A minibinder against a bacterial glutaredoxin

The target was a bacterial glutaredoxin, a member of a family of small proteins that carry out thiol-disulfide exchange.

Target sequence: MRQAEVVVYLSRSCFYCIRAKHLLHNKGVSYASIIVDSDPALWDEMEARSGRSTVPQIFIDKHPIGGFSDMAELDRQGLLNPLLFPTTD

The starting binder was a helical protein of 70 residues: NNLLSLMSPEMLKFFYEHLKEMGFPLDSEEAYEAFAEMFRQFVKETGYEEPTEEEIREVYEVFIRFQESQ

Predicted starting complex, target first:
């Protein structure tokens, strides 16, 4: 198994961004943060890639999985770990 | 009012680390504003009454003093 590439778009005053980081930390995954505050180009990039205008937005192996509540639901269903730790076959 | 006690030590750590990642000095208005917005959302999830600005200022002062003592 490998760890997938994880990218999180986030902002400074975003409680659910903290929730997302906490969940990923508990999975033992590394992730990159893209801080969108005061940079319209990064905000536009997030919207173009996710189809959403809110933070956080989480990408796993470049696939948009949604915000914190979407990621938490995947985790509740046992579907998040296979996305985070895909097989290398 | 001991609103800070609503937060687990783990959540306090993540609040602190998030503020540090944003790069504002903890005594700045920018850091306070970010904290205040996140704290209101946290309190809303707990079902506790929305805190006043004065209450949040007091919580923040205790919060940064605690972190500085670590």
């Amino acid at each position: 198994m490998r760890q997938a590439e994880v990218v999180v778009y986030l902002s400074r005053s975003c409680f659910y961004c903290i929730r997302a980081k906490h969940l990923l930390h508990n999975k033992g995954v590394s992730y990159a943060s893209i801080i969108v505050d005061s940079d319209p180009a990064l905000w536009d990039e997030m919207e173009a890639r996710s189809g959403r205008s809110t933070v956080p937005q989480i990408f796993i192996d470049k696939h948009p999985i949604g915000g914190f509540s979407d990621m938490a639901e995947l985790d509740r269903q046992g579907l998040l770990n296979p996305l985070l730790f895909p097989t290398t076959d | 009012n001991n609103l800070l006690s609503l937060m687990s030590p783990e959540m306090l750590k993540f609040f602190y680390e998030h503020l540090k990642e944003m790069g504002f000095p903890l005594d700045s208005e920018e850091a306070y504003e970010a904290f205040a917005e996140m704290f209101r959302q946290f309190v809303k999830e707990t079902g506790y009454e929305e805190p006043t600005e004065e209450e949040i200022r007091e919580v923040y002062e205790v919060f940064i003093r605690f972190q500085e003592s670590q």

The site comprised the target's loop residues S11, R12, S13 and C14, helical residues F15, Y16, I18, K21 and H22, and strand residues L10, S33 and I35. The binder faced it mainly with its first two helices. All structures and binding outcomes described here were computed, not measured. Each candidate was made from the working design, the best up to that point, and compared with it.

1. F15A shortened a residue in the binder's first helix that had packed against the target's F15 and I18. Under this mutation, predicted binding was far worse, and the starting design was retained. No reliable bound arrangement emerged. A methyl group was probably too small to cover the hydrophobic patch that the ring had reached.

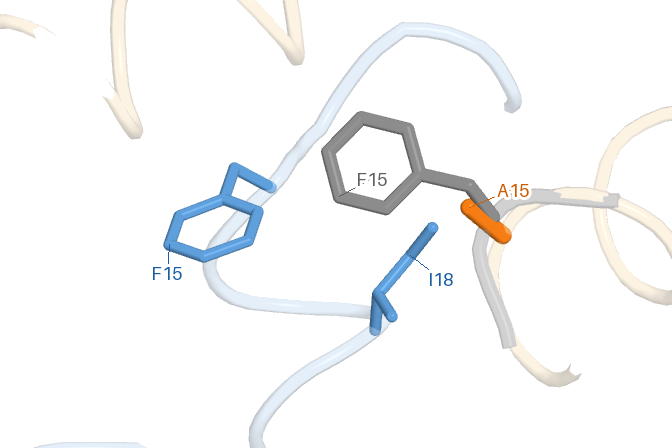
F15A beside target F15 and I18, with the old side chain gray, the new one orange and target residues blue. Dashes in these pictures mark polar contacts in a single prediction; some don't hold up in repeat predictions, and the text doesn't count them.

2. M38R and F42W changed the second helix, where M38 had touched the target's S13, C14, F15 and I18, and F42 had touched its F15. With both in place, the binder was expected to bind far less well, and they were dropped. The complex could not be modelled with confidence. A charge on a nonpolar patch or an oversized ring could have been responsible, but the two were not separated.

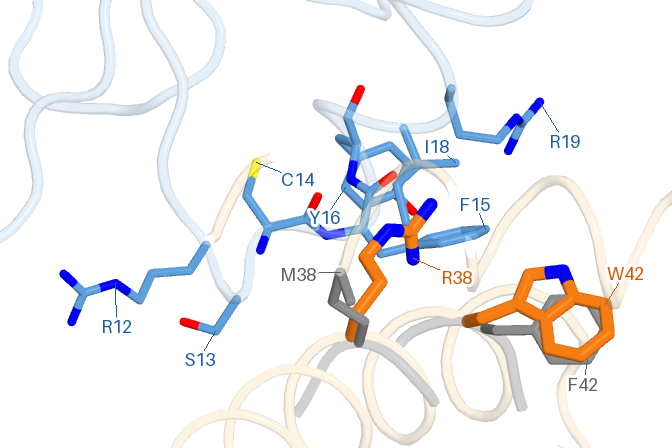
M38R and F42W, overlaid on the earlier pose, with target residues R12 to Y16, I18 and R19.

3. M38I altered the same contact with target S13, C14, F15 and I18, while I64V shortened a third-helix residue with no steady target contact. Swapping in the pair gave a stronger predicted binder, which became the working design. I38 kept its contacts except C14, and V64 stayed off the interface. Binder M22 gained packing on target L10, and Q41 a hydrogen bond to the backbone of target S13. The stiffer isoleucine may have seated the helix better, although neither mutation could be credited alone.

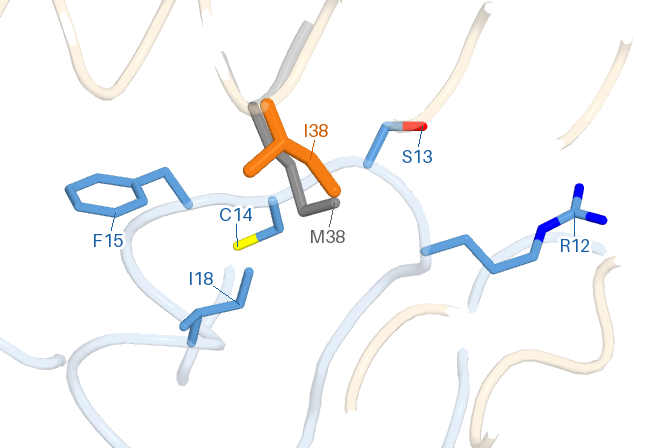
M38I with target R12, S13, C14, F15 and I18.

4. S28D put a negative charge in a binder loop, at a serine that had no steady contact with the target. In silico, affinity declined sharply, and the serine was kept. The aspartate made no steady contact either, so the interface did not explain the result.

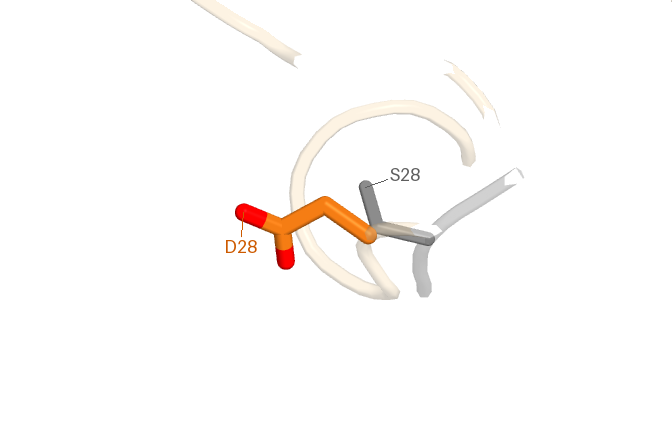
S28D, with no target residue near enough to be drawn.

5. F42M replaced a second-helix ring that had packed on the target's F15. The predicted affinity of this candidate came out ahead, and it became the working design. M42 still packed on F15, and binder I38 now reached target C14. A slimmer, flexible side chain plausibly preserved the hydrophobic contact while letting its neighbours settle closer.

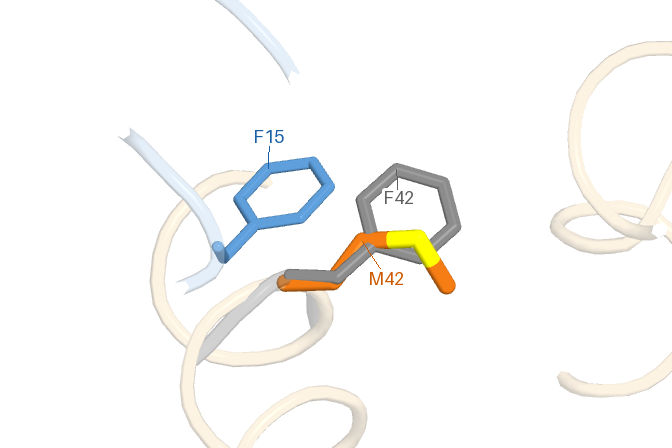
F42M with target F15.

6. I38H placed an imidazole where isoleucine had packed on target S13, C14, F15 and I18. Under I38H, computed binding was much poorer, and isoleucine stayed. No dependable pose was found. A polar ring was probably ill suited to a position that had accommodated the nonpolar methionine and isoleucine.

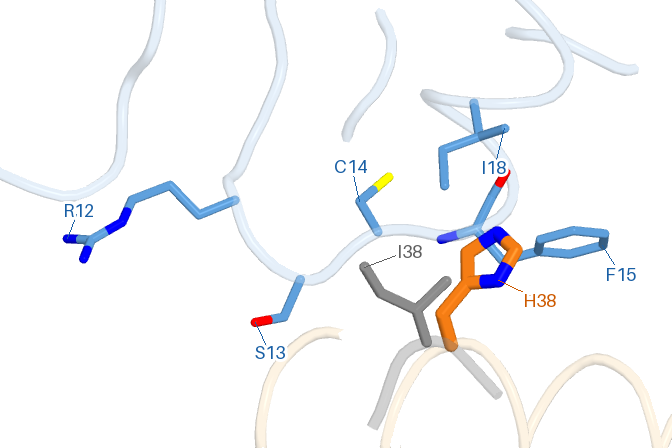
I38H, overlaid on the earlier pose, with target R12 to F15 and I18.

7. F14T put a small, polar residue in the first helix, where phenylalanine had rested on the target's H22 and H25. With threonine in place, the binder was predicted to bind far worse, and the mutation was set aside. T14 packed on target K21 and H22 and hydrogen-bonded to H25, while binder M11 gained contact with H22 and H18 with R12. However, binder E10 lost its hydrogen bond to H22, and the F15 rings of the two chains parted. The new contacts apparently did not compensate, and threonine's low helix propensity may have added to the cost.

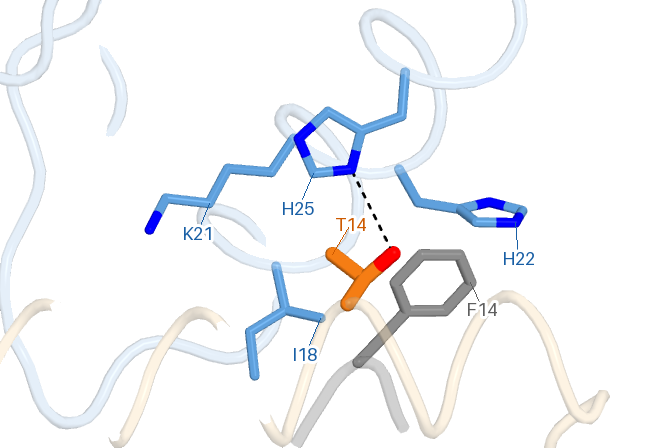
F14T with target I18, K21, H22 and H25.

8. F14W enlarged the same ring that lay against target H22 and H25. Swapping in tryptophan left a much weaker predicted binder, so it was not adopted. The candidate had no trustworthy bound structure. The indole may have been too bulky to fit against the target's helix.

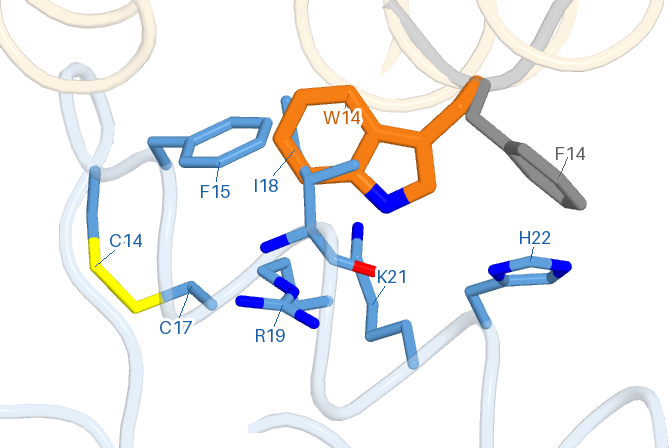
F14W, overlaid on the earlier pose, with nearby target residues including I18, K21 and H22.

9. E21M replaced a first-helix glutamate that had formed a salt bridge with target K21 and a hydrogen bond with S33. In silico, affinity fell far below that of the working design, which was retained. The binder could not be placed with confidence. Methionine had a similar reach but no carboxylate, and the loss of these polar interactions was the likely cause.

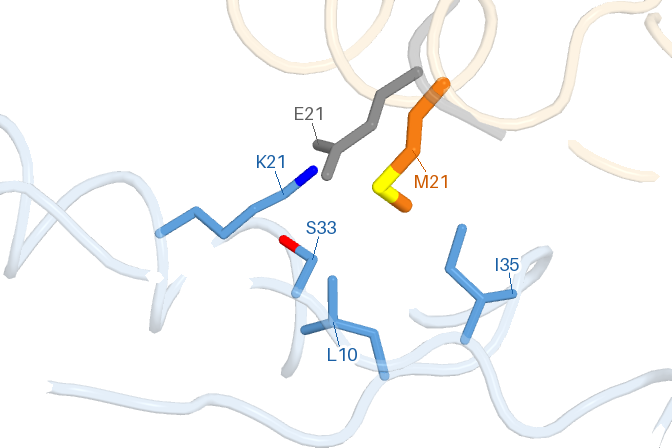
E21M, overlaid on the earlier pose, with target L10, K21, S33 and I35.

10. Q41L changed a second-helix residue that had hydrogen-bonded to the target backbone at S13 and F15 and packed on F15. Set against the working design, its computed affinity came out far behind, and glutamine was kept. No convincing complex was obtained. Leucine could offer packing but no hydrogen bonds, suggesting that the amide had helped fix the binder where the target's loop entered its helix.

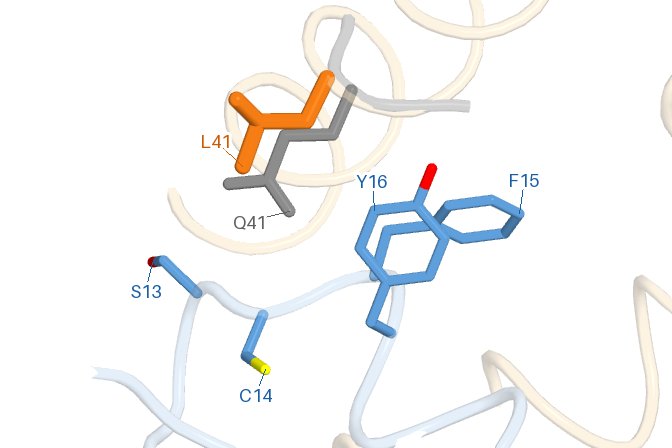
Q41L with target S13, C14, F15 and Y16.

11. F14Q substituted a flexible amide for the ring that contacted target H22 and H25. Under this mutation, modelled binding was far worse, and phenylalanine remained. The binding mode was left uncertain. Since glutamine is well suited to helices, the result pointed to a need for nonpolar surface here.

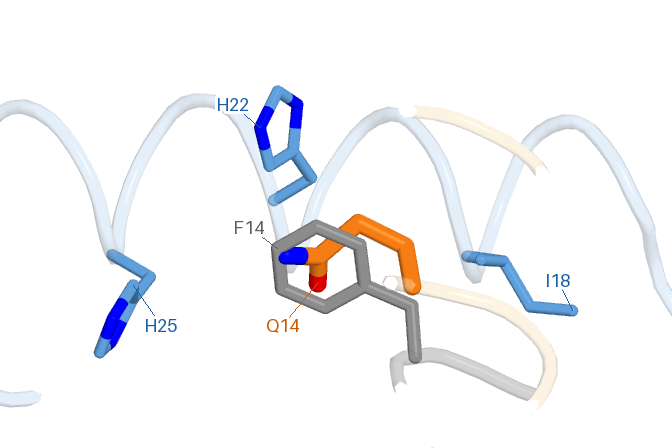
F14Q with target I18, H22 and H25.

12. F14L exchanged that ring, still against target H22 and H25, for a branched aliphatic side chain. With leucine in place, the binder was expected to bind better, and this became the working design. L14 packed on target I18 and H22, although binder F15 lost contact with I18 and H18 lost its hydrogen bond to the backbone of target S11. Taken with threonine, tryptophan and glutamine, this suggested a preference for a hydrophobic residue of moderate size.

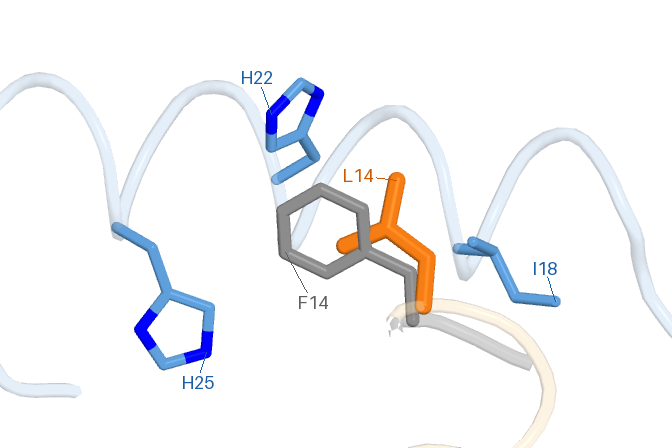
F14L with target I18, H22 and H25.

13. E37R reversed the charge of a second-helix residue that had packed on target S13. Swapping in arginine left predicted binding about as strong, and the working design stood. R37 kept the packing and added a hydrogen bond to S13, but binder L14 lost target I18 and E21 lost its bond to S33. Gains and losses may have cancelled, and the neutral serine seemed to tolerate either charge.

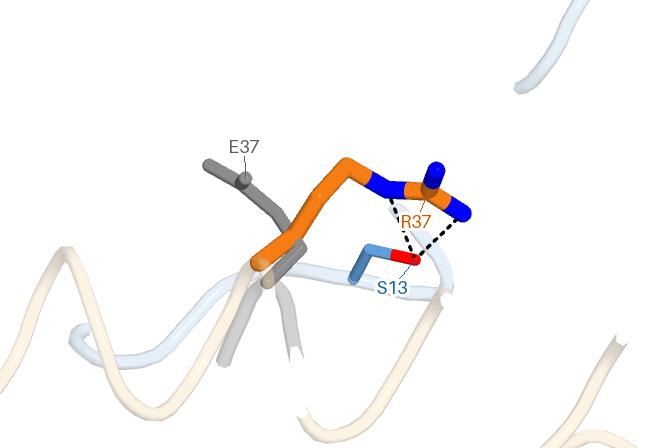
E37R with target S13.

14. F15M replaced the binder ring that by then packed only on the target's F15. In silico, affinity was on par with the working design, and the mutation was not carried forward. M15 only grazed target I18, and the L14 contact with I18 and the E21 bond to S33 disappeared. The contacts did not explain the even result, but methionine perhaps supplied hydrophobic bulk that alanine had lacked.

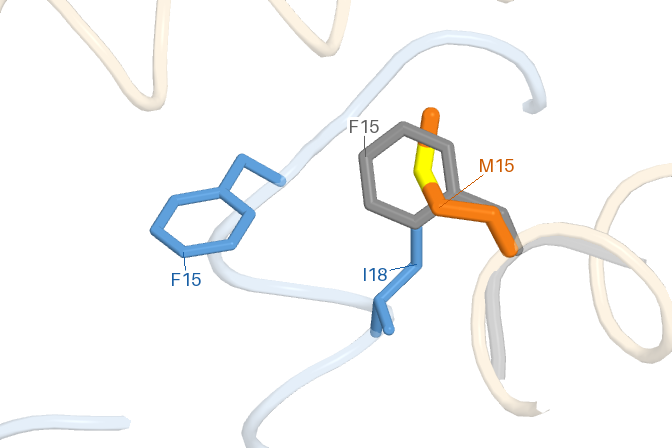
F15M with target F15 and I18.

15. L19F enlarged a first-helix residue that had no steady target contact. The candidate's predicted affinity came out ahead, making it the working design. F19 also stayed off the target, yet binder F15 regained target I18 and E30 formed a salt bridge with target R12, while L14 lost I18. The effect was presumably indirect, through altered packing within the binder.

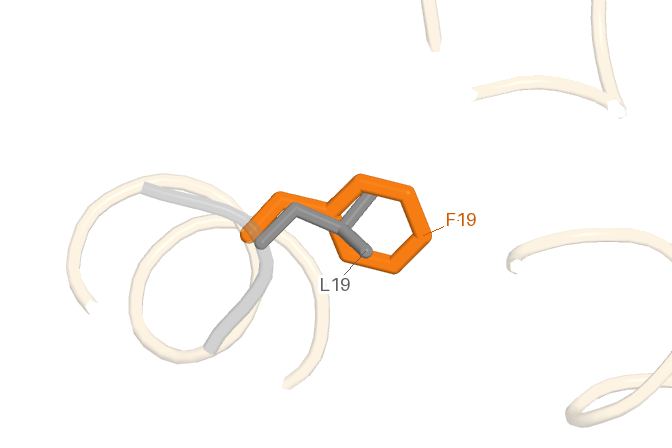
L19F, with no target residue near enough to be drawn.

16. F24Y added a hydroxyl to a loop residue that packed on target R12, and A34V enlarged a second-helix residue that had scarcely reached target S13. Under the pair, predicted binding was worse, and both were discarded. Y24 and V34 each packed on R12, but binder E30 lost its salt bridge to that arginine and I38 lost target C14. Crowding around R12 was a possible cause, though it could not be assigned to either mutation.

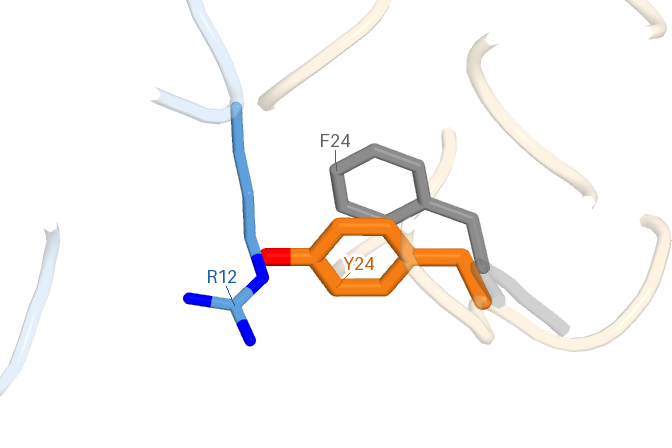
F24Y with target R12.

17. E49P introduced proline at a binder loop position with no steady target contact. With it in place, the binder was expected to bind about equally well, and the working design was unchanged. P49 likewise made no steady contact, and the loop evidently tolerated a more rigid residue.

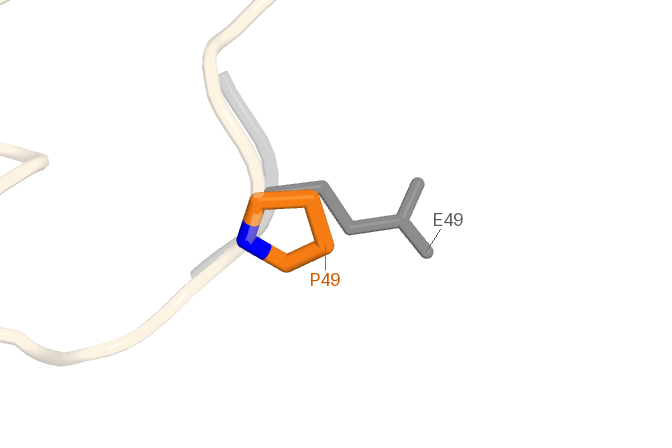
E49P, with no target residue near enough to be drawn.

18. E21R reversed the charge of the glutamate that paired with target K21 and hydrogen-bonded to S33. Swapping in arginine gave a weaker predicted binder, so glutamate was retained. R21 merely brushed target Y31 and S33. Like methionine, it could not form a salt bridge with lysine, which supported a role for negative charge at this position.

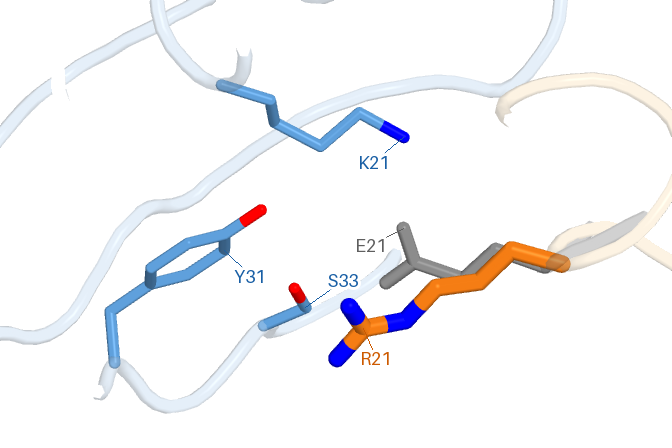
E21R with target K21, Y31 and S33.

The best design overall was candidate 15, which carried F14L, L19F, M38I, F42M and I64V. It had a confidently modelled interface and was predicted to bind far better than the starting design.

Final sequence: NNLLSLMSPEMLKLFYEHFKEMGFPLDSEEAYEAFAEIFRQMVKETGYEEPTEEEIREVYEVFVRFQESQ

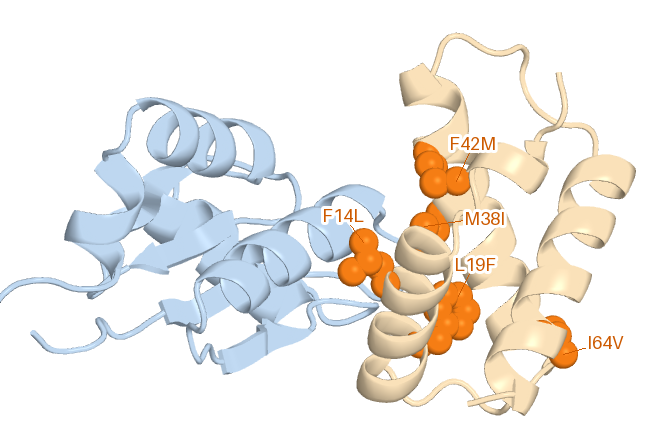
The final complex, with the target pale blue, the binder pale orange and side chains that differ from the start as orange spheres.

The predictions favored a binder that covered the target's F15 and I18 with nonpolar side chains: phenylalanine or methionine at binder position 15, isoleucine at 38 and methionine at 42. Leucine was preferred at 14, against target H22, and phenylalanine at 19, behind the interface. Around this patch they favored specific polar partners, namely glutamate at 21 for target K21 and S33, and glutamine at 41 for the backbone of S13 and F15. In the final model, binder H18, M22, F24 and E30 also surrounded target R12, and E45 met target Y16, although none of these was mutated alone.

The predictions disfavored alanine at 15, histidine at 38, polar or very large residues at 14, and loss of the carboxylate at 21 or the amide at 41. Positions 37 and 49 tolerated the changes tried, but aspartate at 28 was costly in the models despite lying off the interface.